The target was a HicB-like antitoxin domain-containing protein from the Parcubacteria group.

Target sequence: MAIQKHTKTNVLNLTLTVQVFKEGKYFVSYNPELKVASCGKNIDEAKEKLKEAISGFLKSAKAMNTLDEIMEEAGFSYKKHQWFTPDLLVMDRLSLAF

Starting antibody Fv, numbered sequentially along each chain: VH: EVQLVQSGAEVKKPGSSVKVSCKASGGTFSKYVISWVRQAPGQGLEWMGGINSGAGTTNYAQKFQGRVTITADESTSTAYMELSSLRSEDTAVYYCAREPYDDEEDSHYSWGQGTLVTVSS VL: NFMLTQPHSVSESPGKTVTISCTRSSGRIYSKTLYWYQQRPGSAPTTVIYRGDKRPSGVPDRFSGSIDSSSNSASLTISGLKTEDEADYYCQSIDARSLTWVFGGGTKLTVL

Here is the predicted structure of the unmutated complex.
Amino acid sequence: MAIQKHTKTNVLNLTLTVQVFKEGKYFVSYNPELKVASCGKNIDEAKEKLKEAISGFLKSAKAMNTLDEIMEEAGFSYKKHQWFTPDLLVMDRLSLAF
Amino acid sequence: EVQLVQSGAEVKKPGSSVKVSCKASGGTFSKYVISWVRQAPGQGLEWMGGINSGAGTTNYAQKFQGRVTITADESTSTAYMELSSLRSEDTAVYYCAREPYDDEEDSHYSWGQGTLVTVSS
Amino acid sequence: NFMLTQPHSVSESPGKTVTISCTRSSGRIYSKTLYWYQQRPGSAPTTVIYRGDKRPSGVPDRFSGSIDSSSNSASLTISGLKTEDEADYYCQSIDARSLTWVFGGGTKLTVL
């Protein structure tokens, strides 16, 4: 919110993928589009901390003029003054024997 | 324009720490990213890390991760860089630099005057 | 991470034009994060070009910047060279993933 004054478009509304894994007694959260991770003592905390980490990363990227570059590399598209996430068509698990 | 004034030169022994200050004037500190760059004698510019004072986020070059701490005090418009476990190869001039947060008219870096840190046994 | 490669030195006579290159080793060169700094002996760097081709207030218009996508490089061009232009020049960009600064090795400009 305090950084809103530095952008011409002013609002960045994103729908982002969240994955959460249990690691011991902690939960690791991950966003595959931007490759940002966080953790928490429960699922809700892990997700909230991931949201904070992504927000901080994007605010820093905007301040350093790298936002467009990172969003394009992550596969987002820019239309009508908004960034659109890549279509997530399938999330699945595969079984592999070796 | 925003001016950056740094603390004075320091002579340090190996294994000690140094904390260099960088005071900004002429603008709001919360709208800036403050970066720290060093230059060893006869060498080029080397980025150490930076802080977005408004967001409270820091980022460090991998080479300095674990040895450098960058902080800011908005009430005094001052950023700090502390480098620990000093070695002779840390002898350099240390600069702070900032860029205006928005990308309107005058988005360019201002540089402090530099602080010579000499590490000698 | 990527590297930015500059020539070690360039020289040219007063009144002439010189071009200093800055080539990015991997990933596409990006104008919004491309900067040029001038550093005279014993002085702090100063910004002469920001965001690829823009000049701060007070920088003479004989300084210009450009991007060449086909060679993945940026150029600093100084026309009407003056003896006061003798300095070290650094290009700098930002690795967008890590949000780290990357400097070129610097170019010593001699005005003969």

All structures and effects on binding were predicted by computation, not measured in experiments.

The first candidate, heavy-chain N52I + E99K, was predicted to bind the target more tightly than the starting design. In CDR-H2, N52 had only grazed target K59, S60 and A63, whereas isoleucine packed against S60, A63 and M64, a largely nonpolar patch. In CDR-H3, E99 had only brushed target N65, whereas lysine donated a hydrogen bond to the backbone of A63. Heavy-chain V33 also gained packing on target M64, although heavy-chain T57 lost its hydrogen bond to S60 and light-chain L99 lost its packing on F57 and A61. Either edit could have supplied the gain, and both passed into the parent, the best design so far.

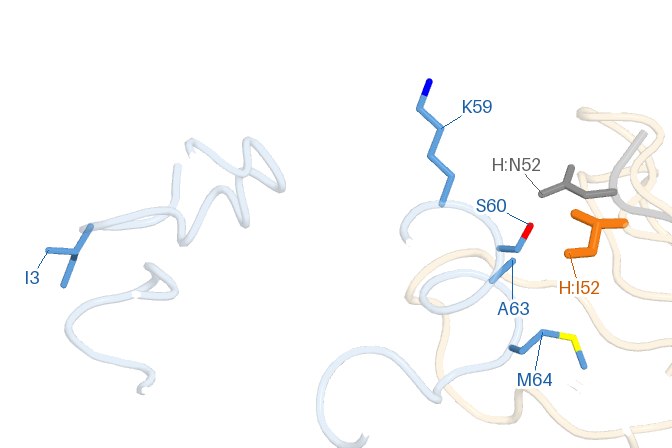
Heavy-chain N52I is shown with the old side chain in gray, the new one in orange, and target residues including S60, A63 and M64 in blue. These views use one predicted model apiece and draw its polar contacts as dashes; only those that persist from model to model count as bonds in the text.

The light-chain A96Y candidate was predicted to bind worse than the parent. This CDR-L3 alanine sat against target T66, E69 and I70, and tyrosine kept those contacts while also reaching E73. The contacts alone did not explain the loss, though a rigid ring may have fitted poorly so close to the target helix. Alanine was retained.

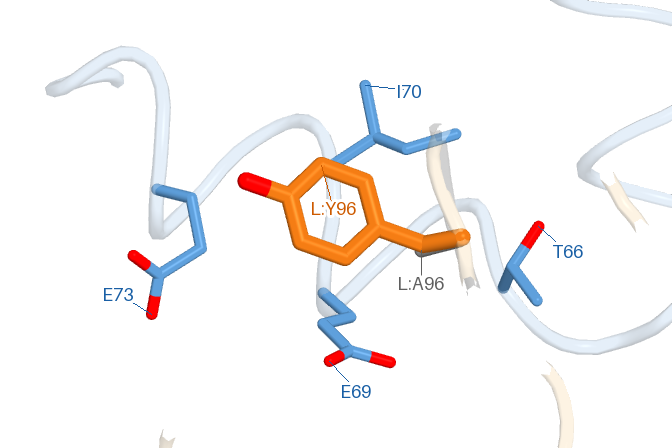
Light-chain A96Y is shown beside target T66, E69, I70 and E73.

With light-chain Y30T + A96G, binding was expected to be poorer. Y30 in CDR-L1 had rested on target E69, and A96 on T66, E69 and I70, but the smaller replacements scarcely reached these partners. The lost packing probably outweighed a regained contact between light-chain L99 and target A61, and glycine may also have loosened the loop. Neither edit was kept.

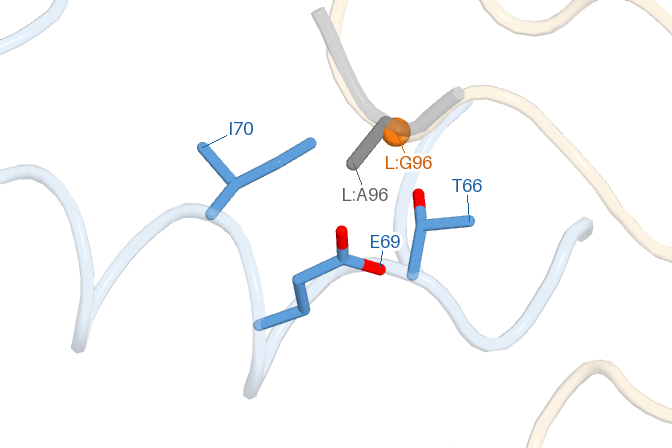
Light-chain A96G is shown beside target T66, E69 and I70.

The computed effect of light-chain A96Q + R97W on binding was neutral. Glutamine kept the contacts of alanine, extended to target E73, and formed hydrogen bonds with E69 and E73. Tryptophan gave up arginine's hydrogen bond to the target L34 backbone, instead lying against L34, F57 and I70 and bonding to E73. Position 96 could evidently hold a longer, flexible side chain in this pairing, but the added contacts brought no net benefit, and the parent stood.

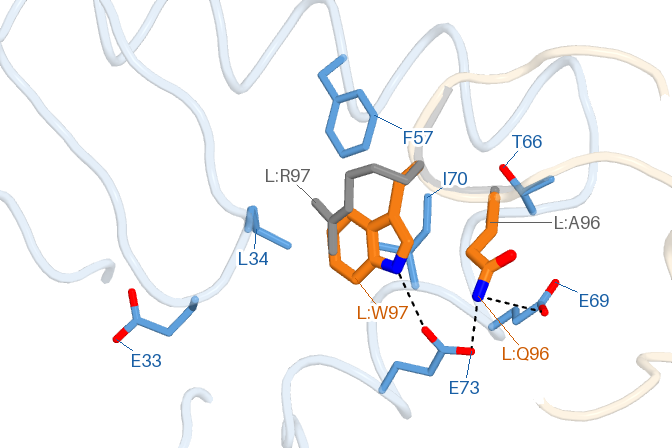
Light-chain A96Q + R97W is shown with target residues including L34, F57, E69, I70 and E73.

Light-chain R97D + L99H left the antibody binding about as tightly in the prediction. Aspartate lost the hydrogen bond to the target L34 backbone and only skimmed F57. Histidine, also in CDR-L3, kept leucine's packing on target S60, M64 and T66, added F57 and A61, and formed a hydrogen bond with T66. Light-chain Y30 gained one to target E73. Gains and losses may have cancelled, and the pair was not carried forward.

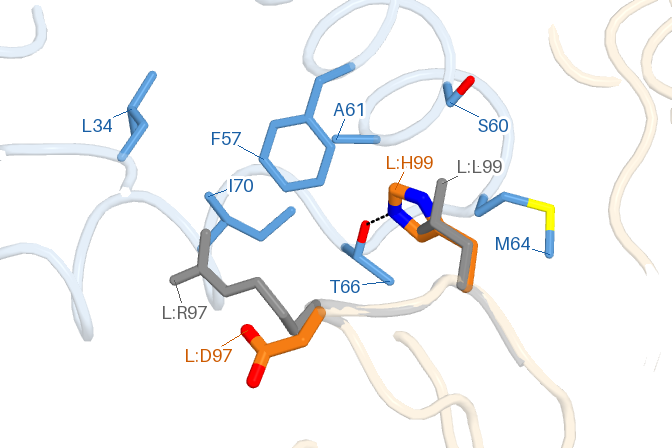
Light-chain R97D + L99H is shown with target residues including L34, F57, S60, M64 and T66.

The light-chain R28Q + Y30L candidate was modelled as binding worse and was set aside. R28 in CDR-L1 had formed a salt bridge with target E72, while the uncharged glutamine found no lasting partner. Leucine still lay against target E69, as tyrosine had. The lost charge pair on this acidic helix was thus the likelier cause, although the edits were not tested separately.

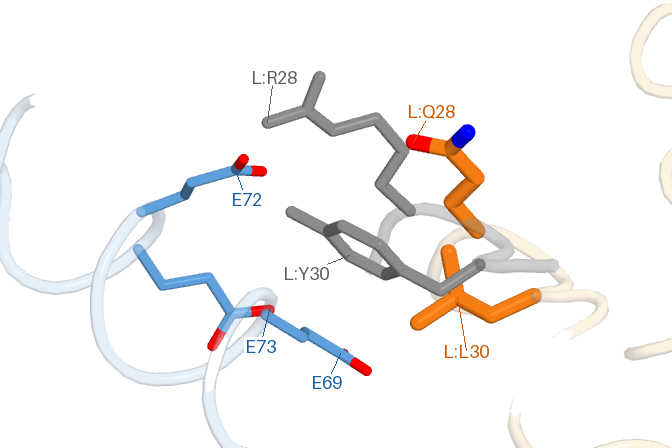
Light-chain R28Q + Y30L is shown beside target E69, E72 and E73.

With heavy-chain T57S, binding was expected to be comparable. This CDR-H2 threonine made only glancing contact with target S60 in the parent, and serine formed a hydrogen bond to it. A bond between hydroxyl groups may yield little when it merely replaces bonds to water. Threonine stayed.

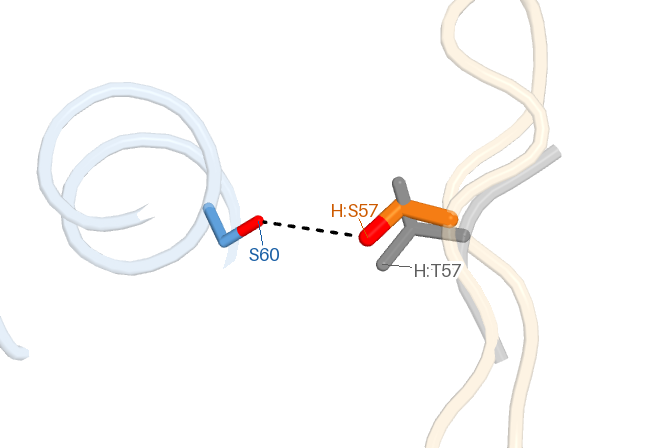
Heavy-chain T57S is shown beside target S60.

The predicted effect of heavy-chain K99H + light-chain T33S was negative. Histidine lost lysine's hydrogen bond to the target A63 backbone and hardly met N65. In CDR-L1, serine lacked threonine's methyl group and no longer packed on target N65 and T66. Nearby, light-chain Y35 gained a hydrogen bond to target N65, and light-chain L99 traded T66 for F57 and A61. Both edited sites had lost contacts, so this candidate alone could not divide the blame. The parent was unchanged.

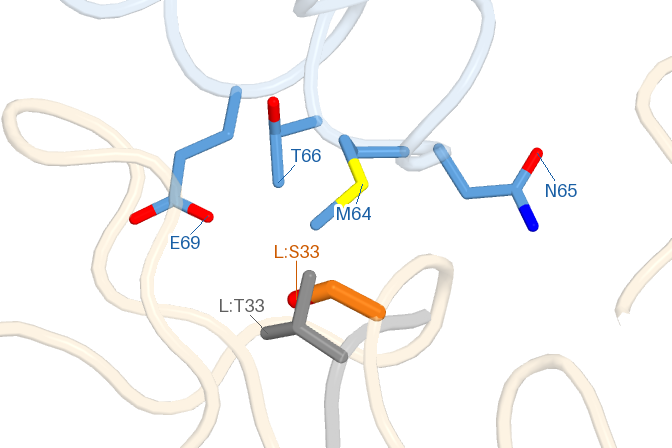
Light-chain T33S is shown beside target M64, N65, T66 and E69.

Light-chain Y30H was predicted to leave binding about as tight as before. Histidine lay against target E69 just as tyrosine had, suggesting that a smaller ring could do the same job. The edit was not adopted.

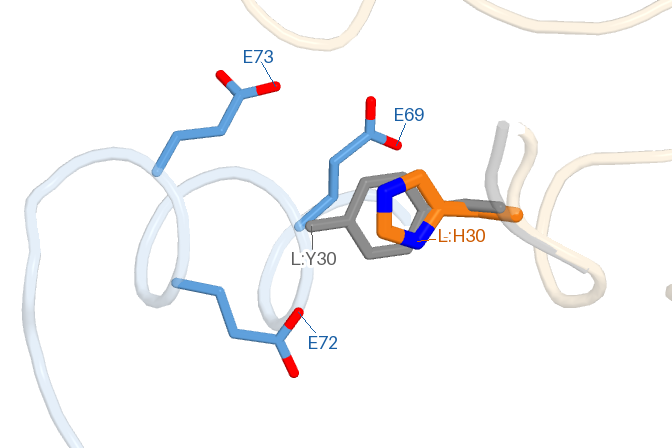
Light-chain Y30H is shown beside target E69, E72 and E73.

The heavy-chain S107D candidate was predicted to bind better and became the parent. This CDR-H3 serine had made no persistent contact with the target, whereas aspartate formed a hydrogen bond with N65. A carboxylate reaches farther than a serine hydroxyl and is a good acceptor for an asparagine amide. As this was a lone edit, the new bond was the simplest explanation.

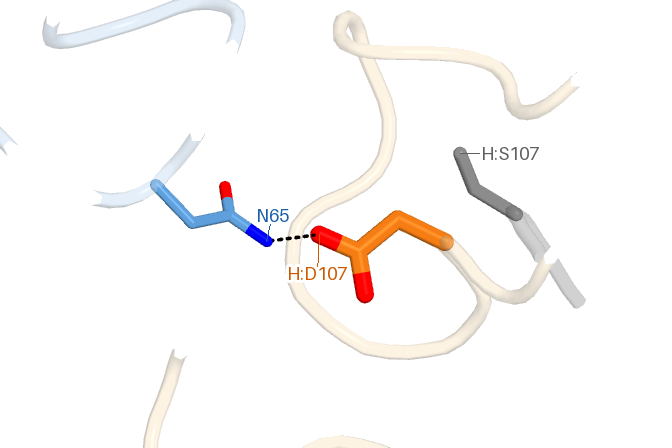
Heavy-chain S107D is shown beside target N65.

With light-chain I94M + A96V, binding was expected to be far poorer. In the parent, these CDR-L3 residues lay close against the target, I94 on M64 and T66, and A96 on T66, E69 and I70. The candidate could not be placed reliably on the target, so there were no new contacts to interpret. Reshaping both side chains at once may have spoiled a close fit, and both edits were discarded.

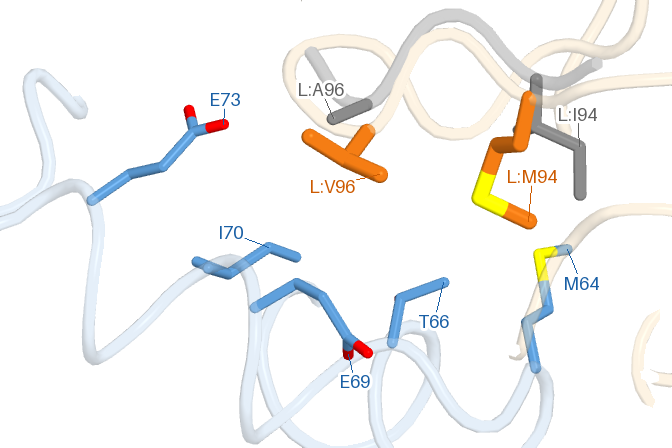
Light-chain I94M + A96V is shown with target residues including M64, T66, E69 and I70.

The computed effect of light-chain T33Y was negative. Tyrosine packed on target N65 and T66, as threonine had, but contacts shifted elsewhere. Heavy-chain A55 and T57 and light-chain R51 gained contacts with target K59, S60 and N65, respectively, while heavy-chain I52 lost A63 and light-chain A96 lost E69. The large ring may have nudged the antibody into a less favorable position. The parent was retained.

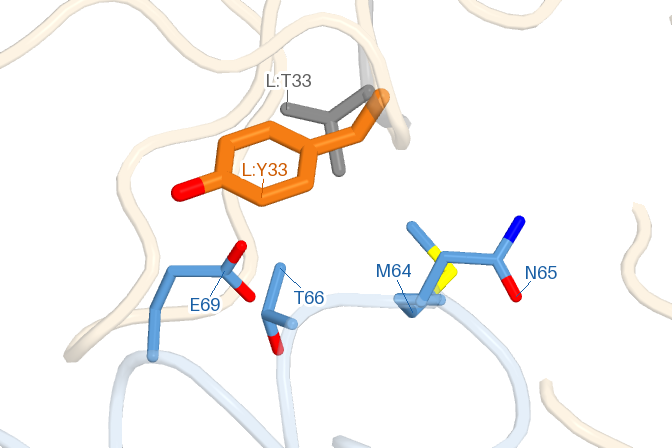
Light-chain T33Y is shown near target M64, N65, T66 and E69, with the old binder laid onto the new pose.

Heavy-chain K99Y left the antibody binding less tightly in the prediction and was dropped. Tyrosine only brushed target A63 and M64, and both the hydrogen bond to the A63 backbone and that between heavy-chain D107 and target N65 disappeared. Glutamate, histidine and tyrosine had all lacked the backbone bond, suggesting that it depended on the reach and terminal amino group of lysine.

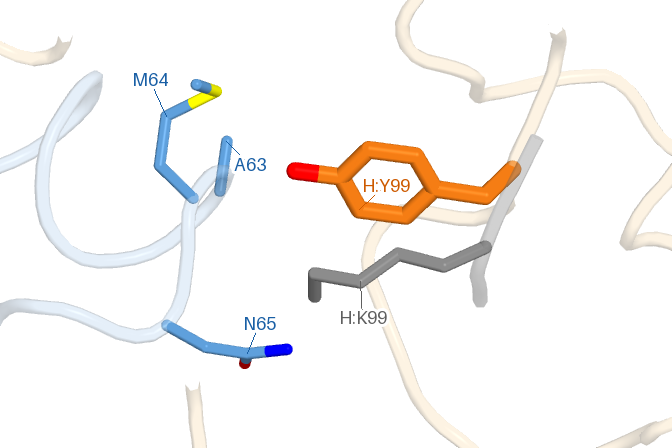
Heavy-chain K99Y is shown beside target A63, M64 and N65.

The light-chain Y30N candidate was modelled as binding about as well as the parent. Asparagine exchanged packing on target E69 for a hydrogen bond to it, and light-chain R51 gained a hydrogen bond to target N65. A polar contact could apparently stand in for the ring, but with no advantage, so tyrosine stayed.

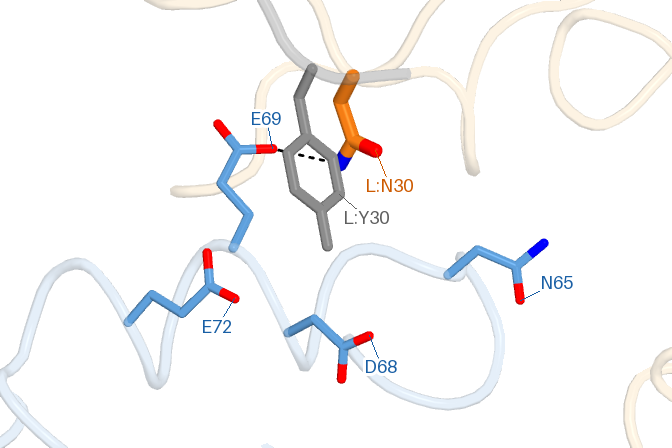
Light-chain Y30N is shown beside target N65, D68, E69 and E72.

With heavy-chain A55L + light-chain T33S, binding was expected to be better, and this candidate became the parent. A55 in CDR-H2 had no stable partner, whereas leucine packed against target K59, whose long hydrocarbon stem can suit a nonpolar neighbor. Heavy-chain T57 also recovered its hydrogen bond to target S60. Serine again loosened the contacts with target N65 and T66, and light-chain L99 lost its packing on T66. Leucine seemed the likelier source of the gain, but it was never tested alone.

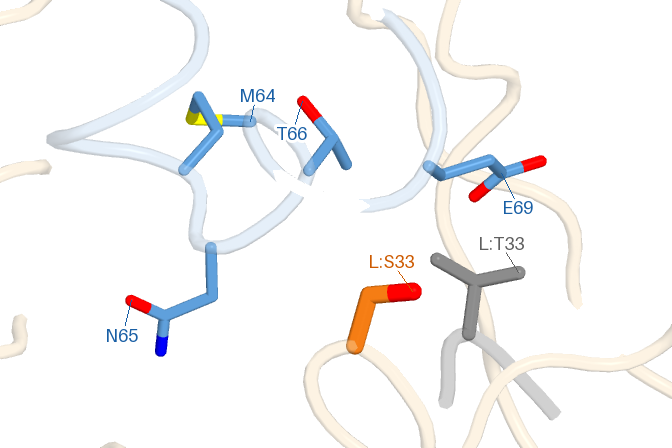
Light-chain T33S is shown with target M64, N65, T66 and E69.

The predicted effect of heavy-chain I52N + D102Y was negative. Restoring asparagine removed the packing on target S60, A63 and M64, leaving only a faint contact with A63. At position 102 in CDR-H3, neither aspartate nor tyrosine engaged the target consistently. The contacts therefore pointed to the loss of isoleucine, without excluding a cost from tyrosine. Neither edit was kept.

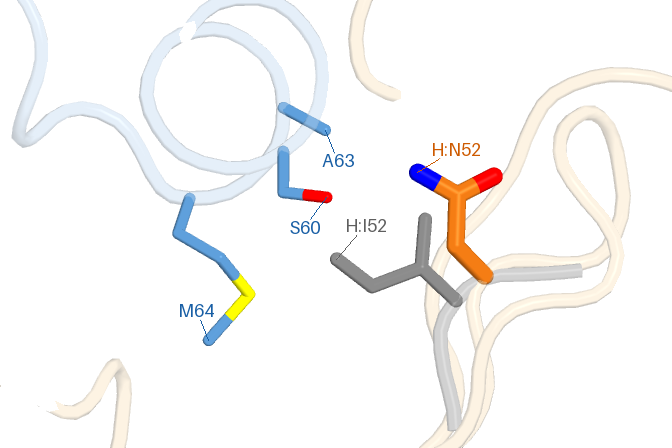
Heavy-chain I52N is shown beside target S60, A63 and M64.

Light-chain K32Q was predicted to leave binding about as tight. This CDR-L1 lysine had packed against target D68 and formed a salt bridge with it, whereas glutamine only grazed Q4, H6, N65 and D68. A new hydrogen bond between light-chain Y30 and target E73 may have compensated, or the salt bridge may have contributed little. The parent stood.

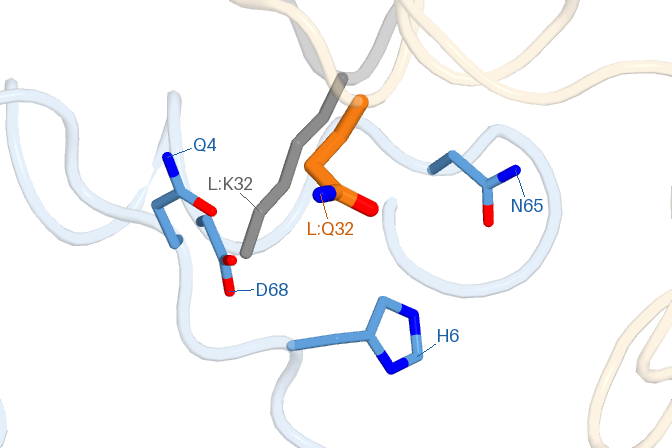
Light-chain K32Q is shown beside target Q4, H6, N65 and D68.

The best design overall carried heavy-chain N52I + A55L + E99K + S107D and light-chain T33S. It was predicted to bind far better than the starting design, with moderate confidence in the modelled interface.

Final sequence: VH: EVQLVQSGAEVKKPGSSVKVSCKASGGTFSKYVISWVRQAPGQGLEWMGGIISGLGTTNYAQKFQGRVTITADESTSTAYMELSSLRSEDTAVYYCARKPYDDEEDDHYSWGQGTLVTVSS VL: NFMLTQPHSVSESPGKTVTISCTRSSGRIYSKSLYWYQQRPGSAPTTVIYRGDKRPSGVPDRFSGSIDSSSNSASLTISGLKTEDEADYYCQSIDARSLTWVFGGGTKLTVL

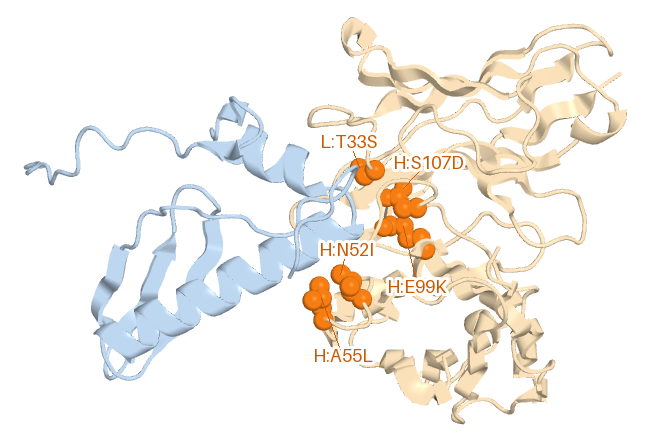
The whole final complex is shown with the target in pale blue, the binder in pale orange, and side chains that differ from the start as orange spheres.

Taken together, the predictions favored a binder that covered the mostly helical target stretch from F57 to E73 with closely fitting nonpolar side chains and well-placed polar ones. Heavy-chain V33, I52 and L55 supplied aliphatic packing across target K59, S60, A63 and M64, while light-chain I94, A96 and L99 covered the surface around F57, M64, T66 and I70. The favored polar residues were a long donor, lysine, at heavy-chain 99 for the target A63 backbone, and an acceptor, aspartate, at heavy-chain 107 for target N65. Light-chain R24, R28 and K32 met target E69, E72 and D68 with positive charge. Of these, R28 appeared worth preserving, while K32 could give way to glutamine. Light-chain 30 also tolerated histidine or asparagine, and heavy-chain 57 tolerated serine.

The predictions disfavored tyrosine at light-chain 33 or 96, a ring in place of heavy-chain K99, and paired edits that stripped packing from heavy-chain 52 or light-chain 30 and 96. Most of all, they disfavored changing light-chain I94 and A96 together to methionine and valine.